The target was a thioredoxin from Burkholderiales, a member of a family of small proteins known for thiol–disulfide exchange. Its binding site combined a hydrophobic patch with polar loops and a neighbouring helix, and the binder was a nanobody of 122 residues. All structures and binding outcomes described here came from computational prediction, and none was measured.

Target sequence: MNPALDDPDLRALLRATLAATPAGGAVICLCAAWCGTCRAYEPGFRQAAAAHPALAFRWLDVEDDADALGDLDIETFPTLVIGGADGAVRFAGPVLPQPAQITRLLHSLGL

Starting nanobody sequence: QVQLQESGGGSVQAGGSLKLSCAASGRISRVYVYGWFRQAPGQDREFVATIYSSGFTDYADSVKGRFTISRDNAKNTGYLQMNSLKPEDTAVYYCAAPVAGYSNPREGDYYWGQGTQVTVSS

Predicted complex (target, then binder):
């Protein structure tokens, strides 16, 4: 699935994240604790968060945090939702499970 | 059940061009992201390029301006057009993709191809 950037559940997720942690933008990872790829990805996600202190990084478990996802249908992991301080989604979708790609993607999105 | 197969590698003179393909086959509903990586002898595998489902692209600095990644969703195929090739581009090139299969979406099926050799001689 290629989620639409104007999906209201994506906007709500991004805006709730920024309301809880005001920042220049947010990077949200959608994953699951039982997923081996996710477990291997998480340390690099935290390193990227430390490297970008002006951005809010949020890790969500699709089962434990299902209320935050609304009707979003997440087909594969890891999936990122990225947006700016204006609450507009700039990227949403599956990514390679290569944490170094987070910094590259943020640069390409102007964050 | 799912396979990624790279093709299009070979030997060229410096300044030449090659186009690599990454064909996904098997029980596939979609390919979300194509990534290209390369590994020269004695080196770690390094990032080359990524194309996302949105069409958004990213490149390693060393190939920017010379390589173009693209995709054909109808064929479940990603491409890497490599122009102005240099001897330093010599490597085995690997395609990687997370693929939605008919299996459990929770794990996210993530595949690598076997690689295709690119050799650039001066």
């Amino acid at each position: 699935m290629n989620p639409a950037l104007d999906d209201p559940d994506l906007r709500a997720l991004l805006r709730a994240t920024l309301a809880a942690t005001p920042a220049g933008g947010a990077v949200i990872c959608l994953c699951a604790a039982w997923c081996g790829t996710c477990r291997a990805y998480e340390p690099g996600f935290r390193q990227a968060a430390a490297a970008h202190p002006a951005l809010a990084f949020r890790w969500l478990d699709v089962e434990d945090d299902a209320d935050a996802l609304g009707d979003l249908d997440i087909e594969t992991f890891p999936t990122l939702v990225i947006g700016g301080a204006d609450g507009a989604v700039r990227f949403a979708g599956p990514v390679l499970p290569q944490p170094a790609q987070i910094t590259r993607l943020l640069h390409s999105l102007g964050l | 059940q799912v396979q990624l197969q790279e093709s299009g590698g070979g030997s060229v003179q410096a300044g030449g061009s090659l186009k690599l393909s990454c064909a996904a086959s098997g029980r596939i509903s979609r390919v979300y992201v194509y990534g290209w990586f390369r590994q020269a002898p004695g080196q770690d595998r390094e990032f080359v390029a990524t194309i996302y489902s949105s069409g958004f692209t990213d490149y390693a600095d060393s190939v920017k301006g010379r390589f173009t990644i693209s995709r054909d969703n109808a064929k479940n195929t990603g491409y890497l057009q490599m122009n102005s090739l240099k001897p330093e581009d010599t490597a085995v090139y690997y395609c990687a993709a997370p693929v939605a299969g008919y299996s459990n979406p929770r794990e996210g099926d993530y595949y690598w191809g076997q690689g295709t050799q690119v050799t650039v001689s001066s």

Residues are numbered sequentially along each chain, without an antibody numbering scheme. In the starting model, the nanobody's CDR1 reached target Glu75 and the stretch from Pro94 to Leu96. CDR2 covered target Phe91, Val95 and the helix carrying Arg104 and Leu105, while CDR3 met Trp34, Cys35, Phe77, Leu96 and Pro97. Each candidate carried one or more swaps and was compared with the parent sequence, the best design up to that point.

The first candidate, Y52I in CDR2, decreased predicted affinity. Isoleucine touched the same target residues as tyrosine had, Phe91, Val95 and Leu105, but the pose shifted. Binder Phe47 and Ser54 gained contacts, while CDR1 lost its hold on target Thr76, Pro94 and Val95. The smaller, branched side chain may have fitted the patch only at a cost to the neighbouring loop.

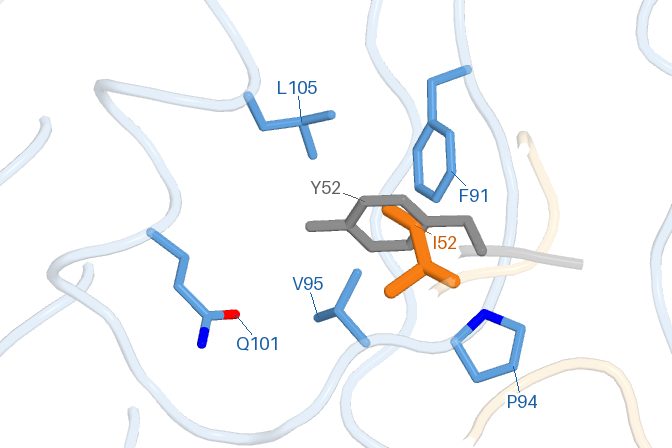
Y52I near target Phe91, Val95 and Leu105, with the old side chain in gray, the new one in orange and target residues in blue. Throughout, dashed lines are the polar contacts of just the one model drawn; some don't hold up in repeat predictions, and the text doesn't count them.

With Y52D, the modelled interaction became much weaker, and the nanobody could no longer be placed reliably. Aspartate put a short, charged group where a ring had covered nonpolar side chains, and burying that charge was probably costly.

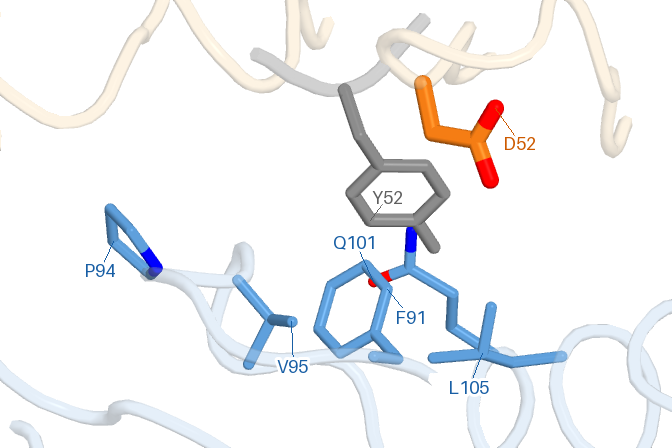
Y52D with target Phe91, Val95 and Leu105.

D58Y, also in CDR2, was predicted to weaken binding greatly. Binder Asp58 had rested against target Arg104 and formed a salt bridge with it, which a neutral tyrosine could not reproduce. No dependable pose emerged, so any added penalty from the ring's bulk remained unknown.

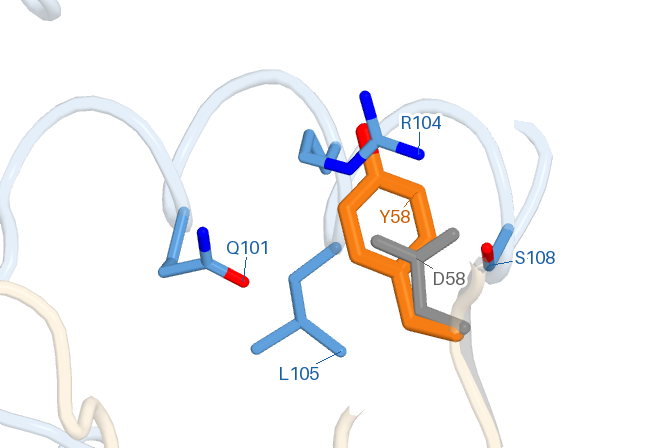
D58Y laid onto the parent's pose, beside target Arg104 and Ser108.

Predicted affinity fell sharply with T57H. Binder Thr57 had made no consistent contact with the target, yet histidine left the binding arrangement uncertain. The contacts did not explain this, although a disturbance of CDR2 between binder Phe56 and Asp58 was conceivable.

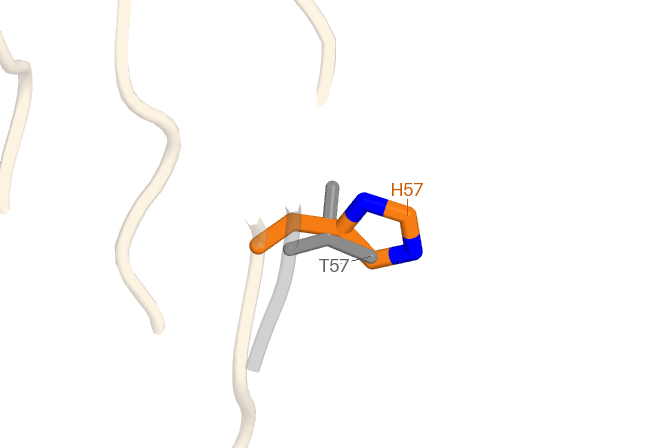
T57H, with no target residue close enough to be drawn.

The double swap Y59I/Y110A made the modelled interaction far weaker. In the parent sequence, binder Tyr59 in CDR2 had hydrogen-bonded through its backbone to target Arg104, and Tyr110 in CDR3 had lain against target Leu96 and Pro97. The candidate had no reliable pose, and the two swaps could not be judged separately.

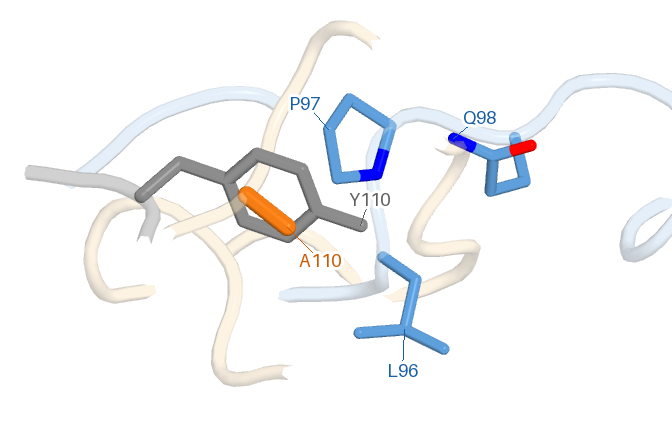
Y110A laid onto the parent's pose, beside target Leu96, Pro97 and Gln98.

G108A in CDR3 produced a large increase in predicted affinity. Glycine had only grazed target Thr76 and Phe77, whereas the alanine's backbone formed a hydrogen bond to Thr76. Binder Arg106 gained hydrogen bonds to Thr76 and to the backbone of target Ile74, and binder Glu107 came against Trp34. Binder Asp58 lost some packing against Arg104 but kept the salt bridge. Because alanine permits fewer backbone conformations than glycine, it may have steadied CDR3 in a shape that matched this target loop. The candidate became the parent sequence.

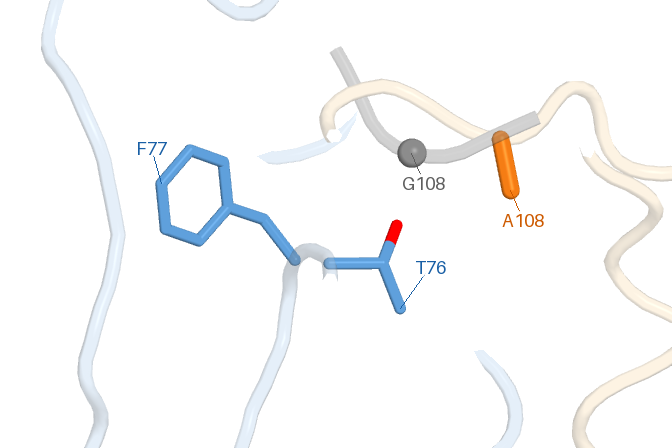
G108A beside target Thr76 and Phe77.

On this new background, D58A was predicted to weaken binding severely and yielded no trustworthy pose. It removed the carboxylate that paired with target Arg104 and, in this parent, also hydrogen-bonded to target Ser108. Since a small and a large neutral replacement had fared alike, the loss of the acidic group was the simplest explanation.

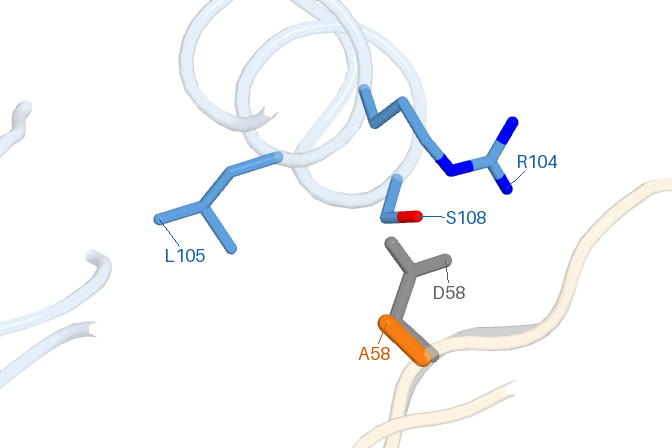
D58A laid onto the parent's pose, beside target Arg104 and Ser108.

Y52F caused a large decrease in predicted affinity. Phenylalanine kept target Phe91 and Val95 but exchanged Leu105 for Gln101. Further away, binder Arg106 lost its backbone hydrogen bond to Thr76, and binder Glu107 left Trp34. Only a hydroxyl had been removed, and it had no identified hydrogen bond to the target, so the size of the effect was not well explained. The full tyrosine may have helped set the nanobody's orientation.

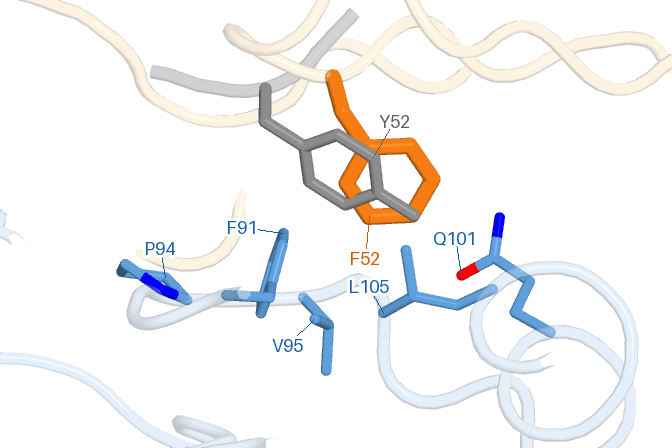
Y52F among target Phe91, Val95, Gln101 and Leu105.

The modelled interaction was much weaker for S53Y/P98G. In CDR2, binder Ser53 had lightly touched target Asn2 and Pro94, and tyrosine found no lasting partner. In CDR3, binder Pro98 had sat against target Leu96, which glycine scarcely reached. New contacts with target Trp34 and Thr37 came alongside losses, including binder Val33 against Val95 and the hydrogen bond from binder Tyr110 to Gln98. Reduced nonpolar contact and a looser CDR3 were plausible causes, but neither swap was tested alone.

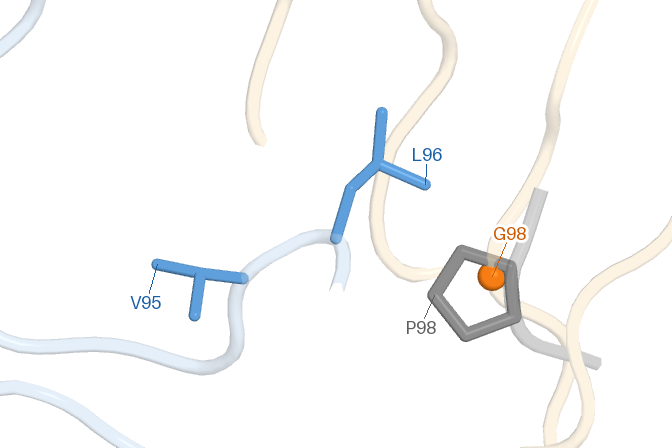
P98G beside target Val95 and Leu96.

Y52V/P105L lowered predicted affinity steeply and left the pose unresolved. Valine offered much less surface than tyrosine to the hydrophobic patch, while leucine replaced a rigid CDR3 proline whose backbone had hydrogen-bonded to target Thr76. Either change could have been responsible.

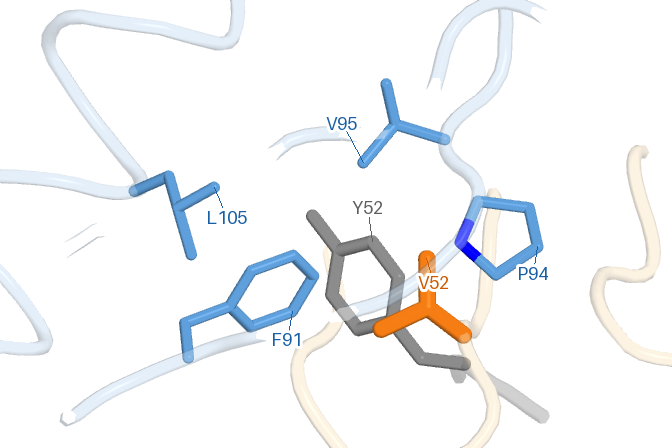
Y52V with target Phe91, Val95 and Leu105.

G35L in CDR1 was also predicted to weaken binding greatly. Binder Gly35 had only brushed target Leu96, and with leucine the complex could not be modelled with any certainty. The bulky side chain may have crowded the target or the nanobody's own residues.

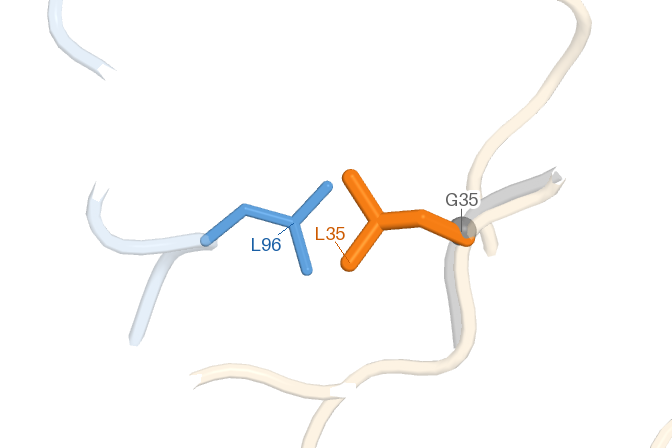
G35L laid onto the parent's pose, beside target Leu96.

For T50S/Y52D, predicted affinity dropped heavily, again without a dependable pose. Serine lacked the methyl group of binder Thr50, a CDR2 residue that had touched target Leu96, and aspartate again replaced the ring over the hydrophobic patch. Y52D alone had been very damaging in the starting design, so little could be inferred about T50S.

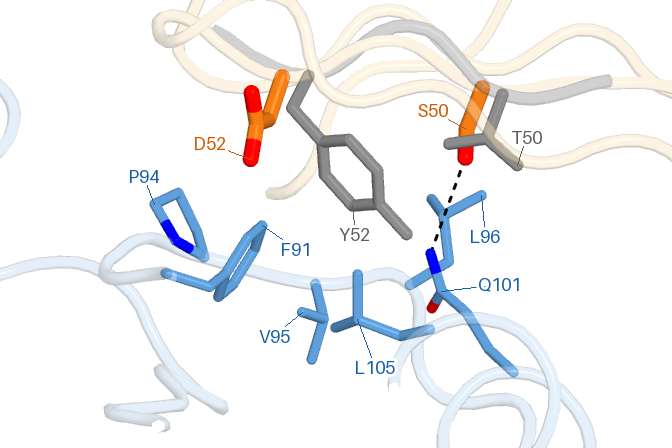
T50S/Y52D with target Phe91, Val95, Leu96 and Leu105.

The CDR3 pair P98L/D109E increased predicted affinity. Where proline had touched target Leu96, leucine lay against Pro94 and Val95, a nonpolar surface suited to its side chain. Binder Asp109 had lacked a regular partner, and glutamate just reached target Thr37. Hydrogen bonds also appeared from binder Thr50 to Gln101 and from the Ala108 backbone to Thr37, and binder Asn104 met Trp34. The credit could not be divided between the swaps, and both entered the parent sequence.

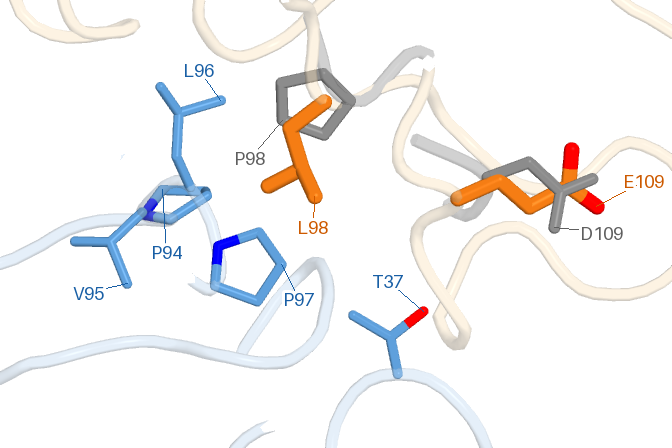
P98L/D109E with target Thr37, Pro94, Val95 and Leu96.

T50P/E107V weakened the modelled interaction. Proline gave up binder Thr50's hydrogen bond to target Gln101. Valine kept binder Glu107's contacts with target Trp34 and Cys35 but lost its hydrogen bond to the Gly36 backbone. Framework residues Phe37 and Phe47 gained contacts, while binder Val33 and Tyr52 both left target Val95. The added nonpolar contact apparently did not compensate, although the share of each swap was unknown.

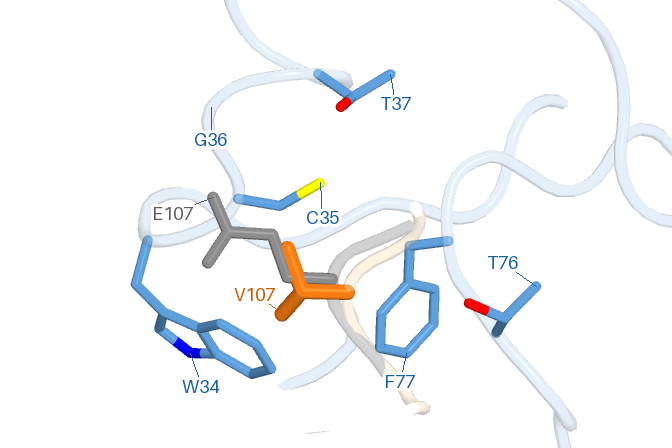
E107V beside target Trp34, Cys35, Gly36 and Thr37.

Y110E was predicted to strengthen binding. Glutamate gave up the tyrosine's contact with target Leu96 but still lay along Pro97 and Gln98 and kept a hydrogen bond to Gln98. Binder Glu107 gained a hydrogen bond to the target's Thr37 backbone, while binder Val33 lost Pro94. A ring was evidently unnecessary here, and a flexible polar side chain may have let CDR3 settle more favorably. The swap was carried forward.

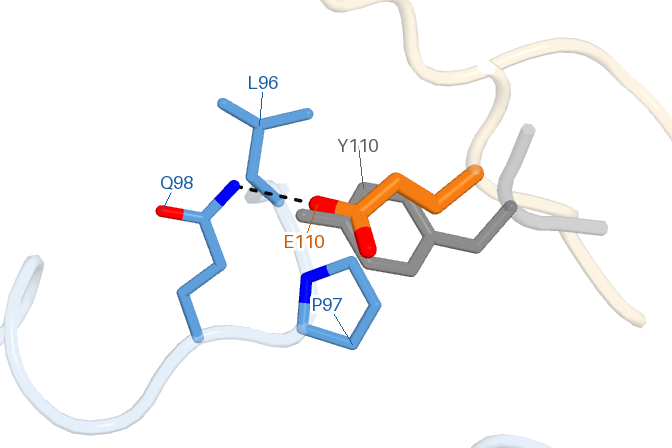
Y110E beside target Leu96, Pro97 and Gln98.

Predicted affinity decreased with Y52L/R106I. Of the tyrosine's partners, leucine retained only target Phe91. At binder position 106, isoleucine touched target Trp34 and Phe77 and kept the backbone hydrogen bond to Thr76, but the arginine's hydrogen bonds to the Ile74 and Phe77 backbones disappeared. Binder Tyr32, Tyr59 and Leu98 also lost interactions. Both swaps plausibly contributed, and the parent sequence was retained.

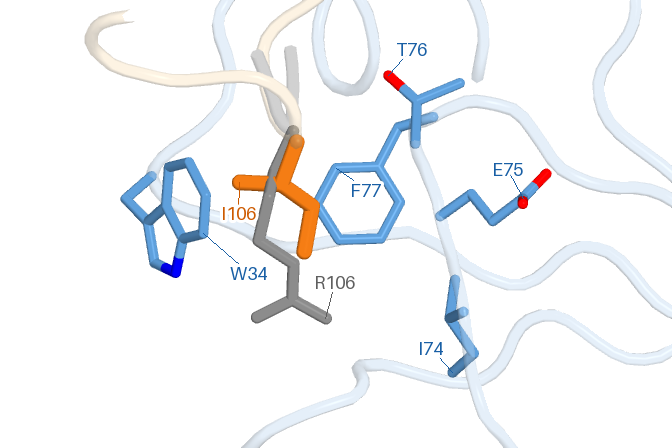
R106I with target Trp34, Ile74, Thr76 and Phe77.

The best design overall therefore carried P98L/G108A/D109E/Y110E, all in CDR3. Its interface was modelled with confidence, and its predicted affinity was far higher than that of the starting nanobody.

Final sequence: QVQLQESGGGSVQAGGSLKLSCAASGRISRVYVYGWFRQAPGQDREFVATIYSSGFTDYADSVKGRFTISRDNAKNTGYLQMNSLKPEDTAVYYCAALVAGYSNPREAEEYWGQGTQVTVSS

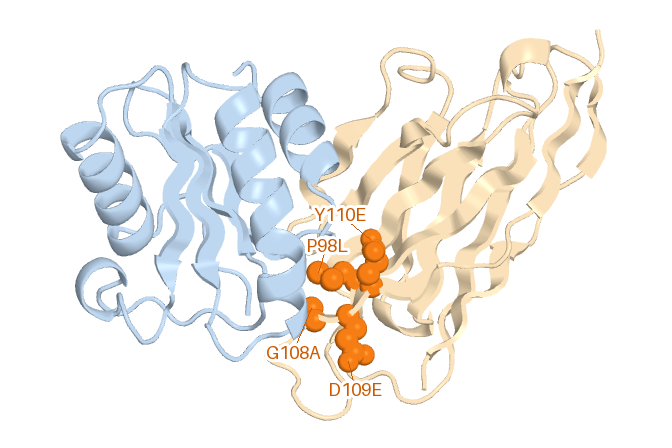
The final complex, with the target in pale blue, the binder in pale orange and the changed side chains as orange spheres.

Taken together, the predictions favored a binder that covered the hydrophobic patch and made polar contacts around it. They called for tyrosine at binder position 52, over target Phe91, Val95 and Leu105, and an acidic side chain at position 58, facing Arg104. Binder Arg30 and Tyr32 engaged target Glu75, and Phe56 covered Leu105 and Leu109, although these three were never varied. In CDR3, the models preferred alanine to glycine at 108, within a stretch from Pro105 to Ala108 that hydrogen-bonded to target Gly36, Thr37, Ile74, Thr76 and Phe77, largely through backbone atoms. They also favored glutamate at 110, beside target Gln98, and leucine at 98, against Pro94 and Val95, the latter tested only together with Glu109. They disfavored every tested replacement of binder Tyr52, even phenylalanine, along with neutral residues at 58, leucine at 35 and histidine at 57. Less certainly, because the evidence came from paired swaps, they argued against exchanging the hydrogen-bonding side chains of Thr50, Arg106 and Glu107 for nonpolar ones.